# Designing a minibinder for a MaoC domain dehydratase

The target was a MaoC domain-containing protein dehydratase from Halobacteria.

Target sequence: MPEKSMAELESLVGERRQTVTDLTVEAGKVAEFARAIESQNEMFYDGEAAREAEYDDVPAPLTFTRVAYFPRYRVGDDGSSFGFNLGFDPERTVHGEQEYEYSRPVTVGDTLDGTTELVDVYQKPGTDGTLTFAVLETTYTDADAEVVVIERRTRIEREAADSQ

Starting binder sequence: MKITAKDGDSTLIIKASPDGRRFTVTLKIGDAEHTQIFIVKSEAARKAVLDNIFDSFFYAARKSRGAEIVLVFYGKDADIEIED

In silico complex, binder last:
């Protein structure tokens, strides 16, 4: 598993890459997502129920953009770091906080493109060695190029154990 | 606004900032803590977040589930407190 130095990681900061293309918010996919989170709210399953709840159409559940992790929506990537090869060891990598900034609801009928930026890398001392942080931000835009949701994710790699 | 629901060794805490534009959802299971943050930039987004959080909270309070981290909040016997 190749590692990258801090200098190599820092050289990637500020780079932007299109990582999601043509993510169409389909009623069937929304329903499948809602069933997976066990929602019983009819607005996720029925357009008339959504309109009665004062939505223009069925809104997607929170965090629905996670379906962009499926390969058919990703651009030229195996999906490990959203367009960035951080060189993190999967066995020593944990997820930090996830943040979603919504400008409006994601709604059935939307077609979204996602552009991901490596916005920061830094290190902090941890209990068992140095922790390396990488902050990734994906901006999802609709067909009018308007921002709908910004997703920020933090990846944290623990230092490799080479002694007791 | 703060909503706290407890079910056995699991605690779900939902907090809204004073301006109503930032929502923090924290799930504690034993010593583990998981947090998701939702920021809203429009009234339509705020309505969607509230509708989603309220539905998920109410549904999870009525259903018994194991300690699955992804959007599984608590079982059917959860104690629920709501603060302004």
């Amino acid at each position: 598993m190749p590692e990258k130095s801090m200098a190599e990681l820092e050289s990637l900061v500020g780079e932007r890459r299109q990582t999601v293309t043509d993510l169409t918010v389909e009623a069937g996919k929304v329903a499948e997502f809602a069933r997976a989170i066990e929602s019983q709210n009819e607005m996720f399953y029925d357009g008339e129920a959504a309109r009665e709840a004062e939505y223009d159409d069925v809104p997607a559940p929170l965090t629905f953009t996670r379906v962009a992790y499926f390969p058919r929506y990703r651009v030229g990537d195996d999906g490990s770091s959203f367009g960035f090869n951080l060189g993190f060891d999967p066995e020593r990598t944990v997820h930090g906080e996830q943040e979603y900034e919504y400008s409006r609801p994601v709604t059935v009928g939307d077609t979204l493109d996602g552009t991901t930026e490596l916005v920061d890398v830094y290190q902090k001392p941890g209990t068992d060695g140095t922790l390396t942080f990488a902050v990734l931000e994906t901006t999802y835009t609709d067909a009018d190029a308007e921002v709908v949701v910004i997703e920020r994710r933090t990846r944290i790699e623990r230092e490799a154990a080479d002694s007791q | 606004m703060k909503i706290t629901a407890k079910d056995g060794d699991s605690t779900l805490i939902i907090k809204a900032s004073p301006d109503g534009r930032r929502f923090t959802v924290t799930l504690k299971i034993g010593d583990a803590e998981h947090t998701q943050i939702f920021i809203v930039k429009s009234e339509a987004a705020r309505k969607a977040v509230l509708d989603n959080i309220f539905d998920s909270f109410f549904y999870a309070a009525r259903k018994s589930r194991g300690a699955e981290i992804v959007l599984v909040f608590y079982g059917k016997d959860a104690d629920i407190e709501i603060e302004d």

All structures and effects on binding were predicted by computation, and none was checked by experiment.

## 1. Asp55Tyr + Tyr59Trp

In the binder's helix, Asp55 hydrogen-bonded to target Ser39 and touched Asn41, while Tyr59, on strand 5, met target Glu38 and Gln40. The candidate was superior by the score and became the incumbent.

The binder shifted, placing Tyr55 against target Ser39 and Trp59 against target Arg66, Tyr69, His95 and Gln98. Binder Phe57 and Val72 also reached target Phe33 and Ile37, respectively. The new arrangement probably buried more nonpolar surface, although this comparison could not credit either change alone.

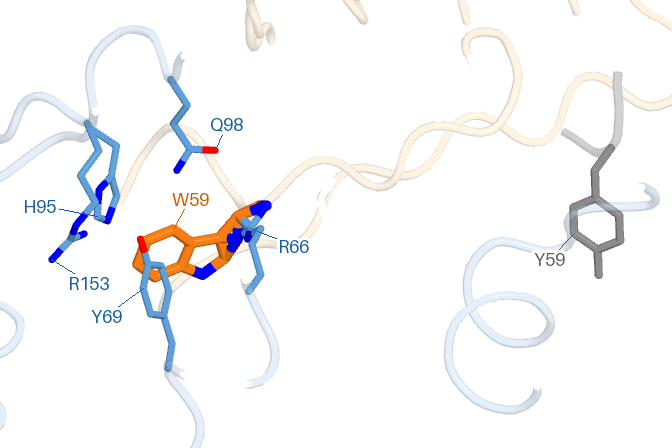
Tyr59Trp is shown with the old binder laid onto the new pose, the old side chain gray, the new one orange, and target Arg66, Tyr69, His95 and Gln98 blue. In every panel, a dashed line is a polar contact in that particular model; a bond that most other predictions lack is treated as absent in the text.

## 2. Val49Tyr + Trp59Leu

The binder's helical Val49 touched target Leu62, and Trp59 occupied the patch around target Arg66. By the score, this pair was inferior to the incumbent and was dropped.

Tyr49 still met target Leu62, but Leu59 found no lasting partner. Leucine may have been too small to replace an aromatic ring, though Tyr49 could also have contributed.

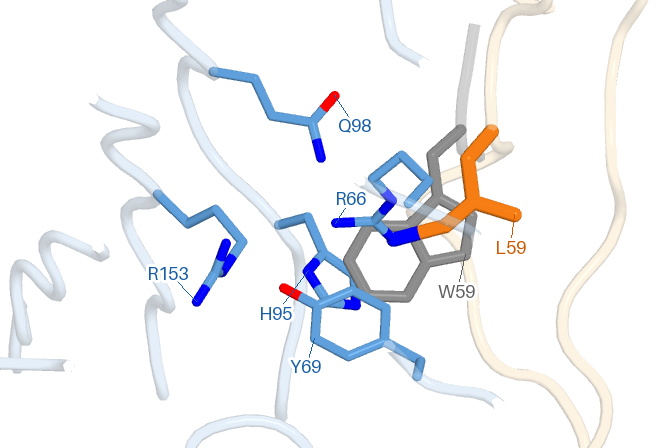
Trp59Leu is shown with target Arg66, Tyr69, His95 and Gln98.

## 3. Tyr55Asp

Binder Tyr55, which rested on target Ser39, reverted to aspartate. The reversion proved inferior by the score, so tyrosine stayed.

Asp55 hydrogen-bonded to target Asn41, but binder Phe57 lost target Phe33 and Ile37. The polar gain apparently did not repay the loss of neighboring hydrophobic packing.

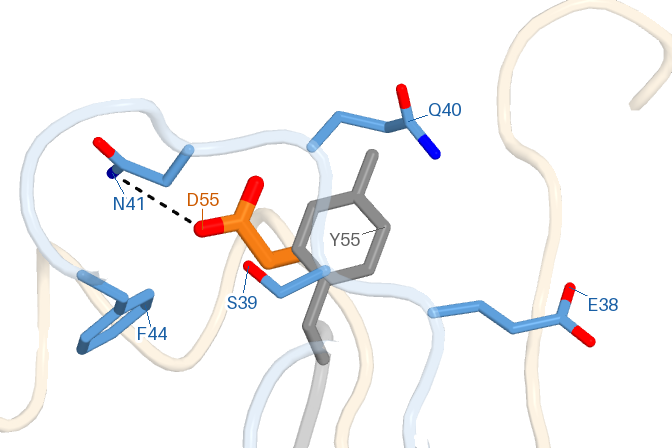
Tyr55Asp is shown near target Ser39, Asn41 and Phe44.

## 4. Phe57Pro

Phe57, in the loop after the binder's helix, lay against target Phe33, Ile37 and Arg66. Proline was superior by the score, and this candidate became the incumbent.

Pro57 retained both hydrophobic partners. Binder Trp59 gained packing with target Phe33 and a hydrogen bond to Thr63, and binder Glu68 formed a salt bridge with target Arg66. Binder Val49 and Tyr55 released target Leu62 and Ser39, respectively. The compact, rigid ring may have steadied the loop and let its neighbors approach.

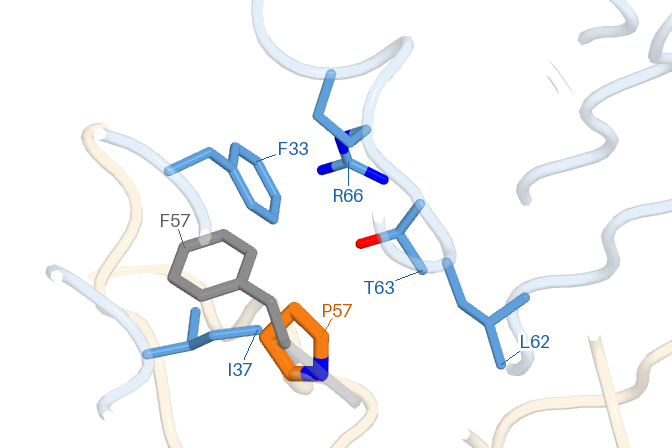
Phe57Pro is shown with target Phe33, Ile37 and Arg66.

## 5. Lys47Arg + Tyr74Ile

The binder's helical Lys47 hydrogen-bonded to the backbone of target Ala53 and lay along Glu54 and Tyr55. Binder loop residue Tyr74 grazed target Glu38. Far inferior by the score, the candidate was discarded.

Arg47 formed a salt bridge and a hydrogen bond with target Glu54, while Ile74 had no stable contact. The binder moved, separating its Asn52, Ser56 and Pro57 from target Phe44, Leu62 and Phe33, respectively. Those losses probably outweighed the new charge pair, whichever change caused them.

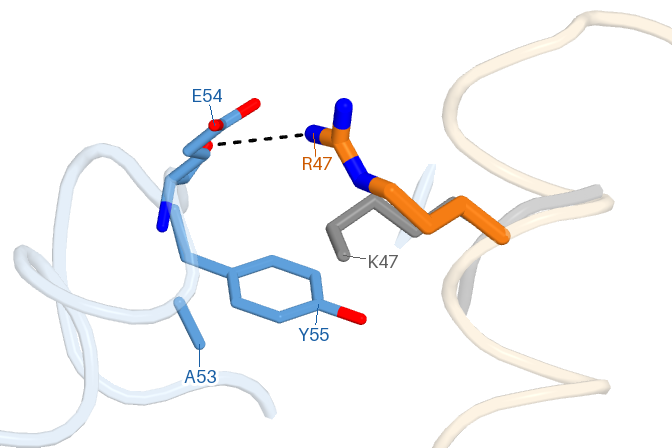
Lys47Arg is shown beside target Ala53, Glu54 and Tyr55.

## 6. Phe38Val + Val40Ala

On binder strand 4, Phe38 nestled among target Leu62, Thr63, Tyr100 and Tyr102, and Val40 brushed the last of these. The score placed this candidate as far inferior, and the incumbent remained.

Val38 reached only target Tyr102, Ala40 stayed marginal, and the binder shifted. Removing the large ring likely left a hydrophobic hollow underfilled, although the two changes were not separated here.

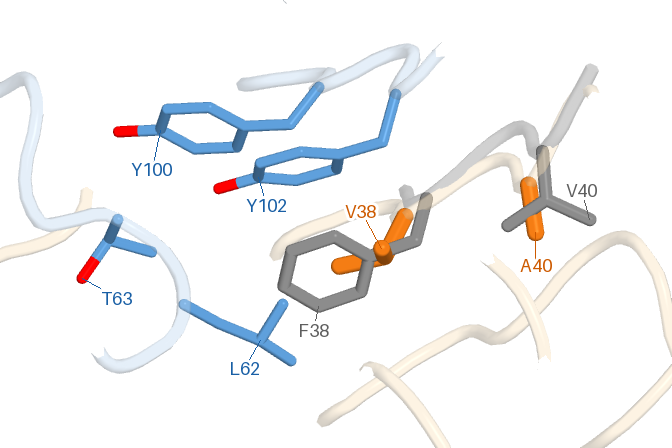
Phe38Val + Val40Ala is shown with target Leu62, Thr63, Tyr100 and Tyr102.

## 7. Gln36Arg + Pro57Gly

Gln36, on binder strand 4, lightly touched target Thr63, Gln98 and Tyr100, while Pro57 covered target Phe33 and Ile37. The pair was far inferior by the score and was rejected.

Arg36 hydrogen-bonded to target Gln98, but Gly57 made no persistent contact, and binder Trp59 lost its hydrogen bonds to target Thr63 and Gln98. Glycine plausibly cost both packing and loop rigidity, though arginine may have shared responsibility.

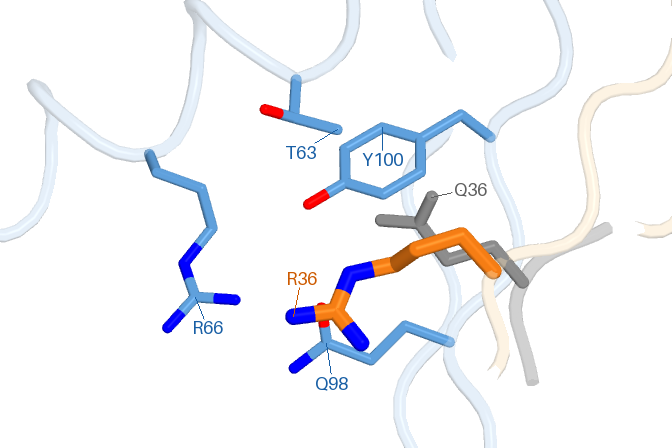
Gln36Arg is shown with target Thr63, Arg66, Gln98 and Tyr100.

## 8. Trp59Tyr

Binder Trp59 leaned on target Phe33 and Arg66 and hydrogen-bonded to Thr63 and, through its own backbone, Gln98. The score was essentially unchanged, and tryptophan was retained.

Tyr59 preserved both hydrogen bonds and the contact with target Arg66, adding a backbone bond to His95. Either aromatic hydrogen-bond donor seemed to suit this site.

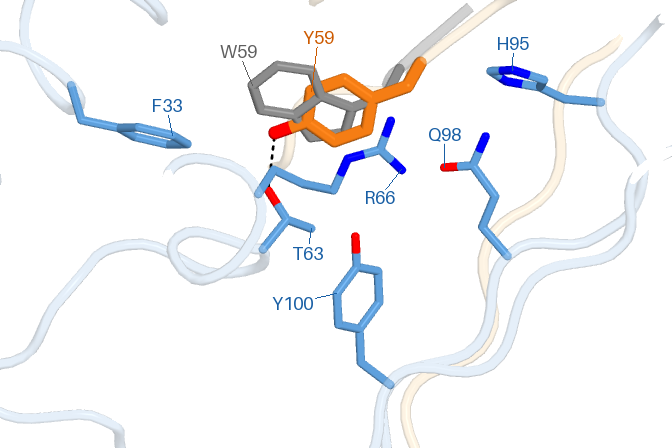
Trp59Tyr is shown among target Phe33, Thr63, Arg66, His95 and Gln98.

## 9. Tyr55Asp

In the incumbent carrying Pro57, binder Tyr55 only skimmed target Ile37. Aspartate was comparable by the score and was not adopted.

Asp55 hydrogen-bonded to target Ser39, and no packing was lost elsewhere. The contrast with candidate 3 suggested that tyrosine mattered less once proline supported the loop. The same change can have different effects in different backgrounds.

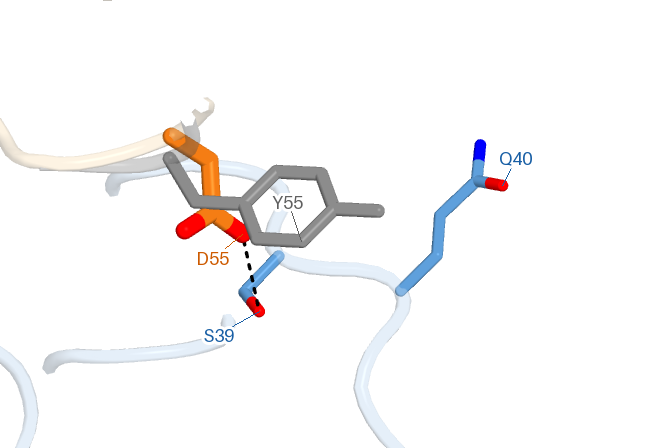
Tyr55Asp is shown beside target Ser39 and Gln40.

## 10. Ile39Leu + Asn52Thr

Ile39, on binder strand 4, paired its backbone with target Tyr100 and Tyr102 and touched Glu99 and Glu101. The binder's helical Asn52 met target Phe44 and Leu62. The candidate roughly tied with the incumbent, which stayed.

Leu39 kept the same contacts, as expected where backbone bonds do much of the work. Thr52 touched target Phe44 and Pro59, and gains and losses elsewhere apparently balanced.

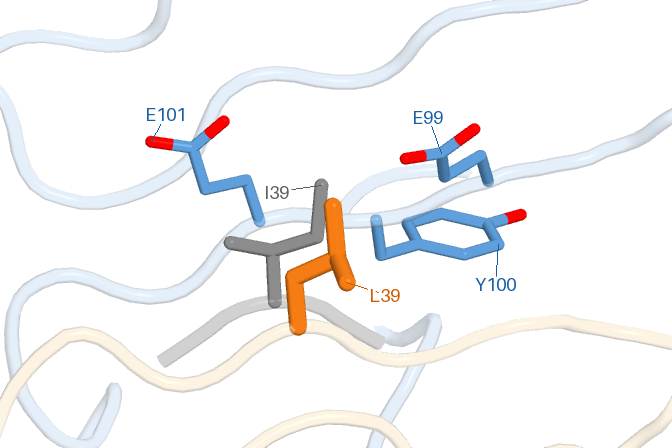
Ile39Leu is shown along target Glu99, Tyr100 and Glu101.

## 11. Ser56Val

Binder loop residue Ser56 sat against target Leu62. Valine made little difference to the score and was not kept.

Val56 touched the same leucine, suggesting that a more hydrophobic side chain found little extra surface to bury.

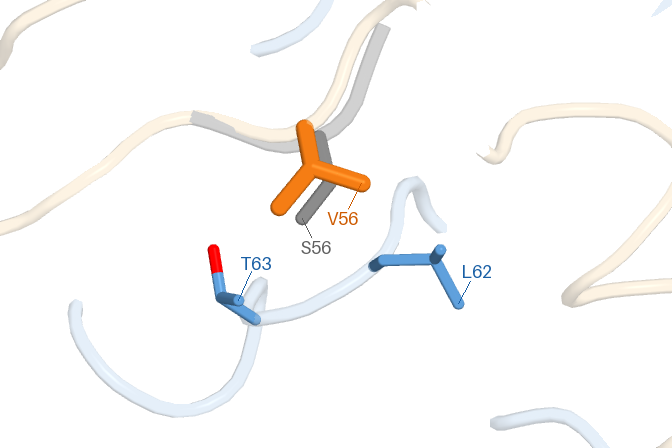
Ser56Val is shown with target Leu62 and Thr63.

## 12. Gln36Thr

Binder Gln36 had only glancing contacts with target Thr63, Gln98 and Tyr100. Threonine was inferior by the score, leaving the incumbent in place.

Thr36 settled against target Tyr100, but binder Asn52, Ser56 and Pro57 lost the same contacts as in candidate 5. The branched side chain may have disturbed the seating of the helix and loop.

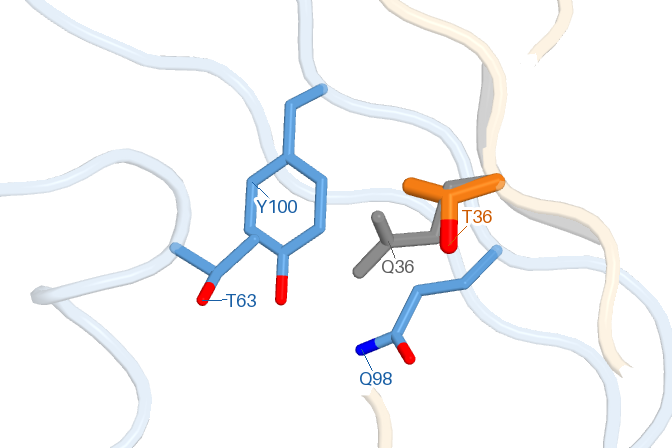
Gln36Thr is shown near target Thr63, Gln98 and Tyr100.

## 13. Ala61Gln

Ala61, on binder strand 5, touched target His95. The candidate scored about level with the incumbent and was set aside.

Gln61 added a hydrogen bond to that histidine, while binder Glu68 exchanged its packing there for another. Such bonds may have gained little because they replaced bonds to water.

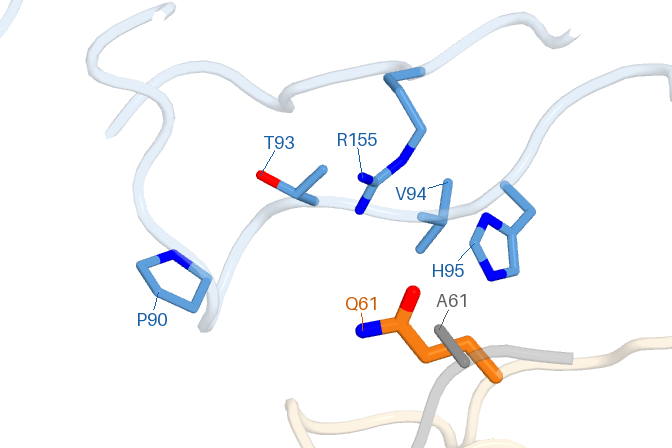
Ala61Gln is shown with target Thr93, Val94 and His95.

## 14. Ala32Val

Ala32, on binder strand 4, had no regular partner on the target. The score hardly moved, and alanine stayed.

Val32 likewise lay outside the interface, which probably explained the tolerance, although binder Lys41 lost its packing against target Glu101.

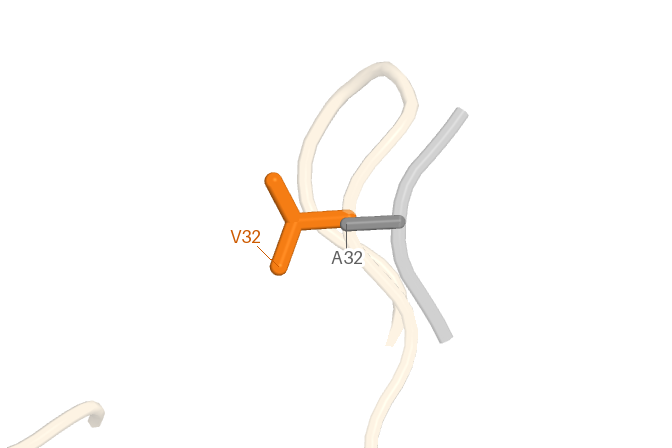
Ala32Val is shown with no target residue near enough to draw.

## 15. Ala61Ser

Binder Ala61, adjoining target His95, received a hydroxyl group. The result was comparable by the score and was not carried forward.

Ser61 touched target Val94 and hydrogen-bonded to the His95 backbone. As with glutamine, the cost of shedding water may have offset the bond.

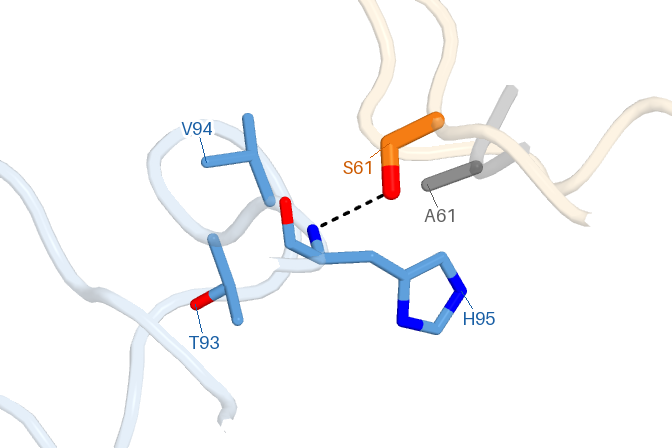
Ala61Ser is shown beside target Thr93, Val94 and His95.

## 16. Phe38Val

Binder Phe38, seated among target Leu62, Thr63, Tyr100 and Tyr102, was changed alone. Valine was far inferior by the score and was rejected.

Val38 retained target Leu62 and Tyr102 but could not reach Thr63 or Tyr100. This change was thus sufficient for a large penalty without Val40Ala, probably because it left the hollow partly empty.

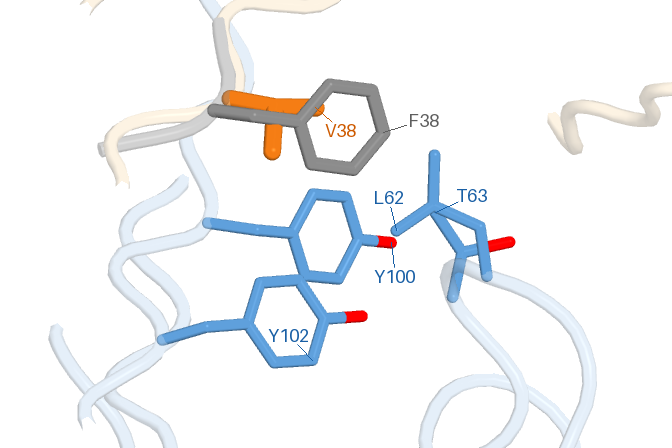
Phe38Val is shown among target Leu62, Thr63, Tyr100 and Tyr102.

## What the target wanted from a binder

The best design was candidate 4, carrying Asp55Tyr + Phe57Pro + Tyr59Trp. It was far superior to the start by the score, and its interface was confidently predicted.

Final binder sequence: MKITAKDGDSTLIIKASPDGRRFTVTLKIGDAEHTQIFIVKSEAARKAVLDNIFYSPFWAARKSRGAEIVLVFYGKDADIEIED

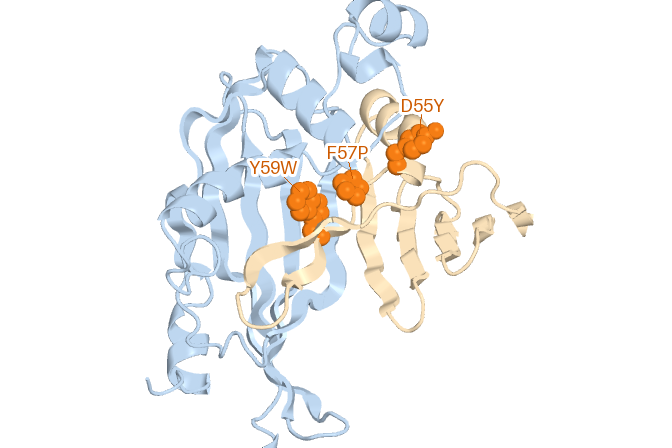
The final complex is shown with the target pale blue, the binder pale orange, and side chains differing from the start as orange spheres.

The predictions favored a binder that paired the backbone of its residues 35, 37, 39 and 41 with target Gln98, Tyr100 and Tyr102, supported by salt bridges from binder Arg22 and Lys41 to target Glu99 and Glu101. The clearest side-chain preference was for the large ring of binder Phe38. The models also favored a compact proline at binder position 57, against target Phe33 and Ile37, and tryptophan or tyrosine at 59, near target Thr63 and Arg66.

Binder positions 32, 39, 52, 56 and 61 tolerated the changes tried, as did 55 once Pro57 was present. The predictions argued against shrinking Phe38 or replacing Gln36 with threonine and, less certainly because the changes were paired, against Arg36, Arg47, Gly57 and Leu59. Extra polar contacts brought no predicted binding advantage when they came at the expense of packing against the target's hydrophobic residues.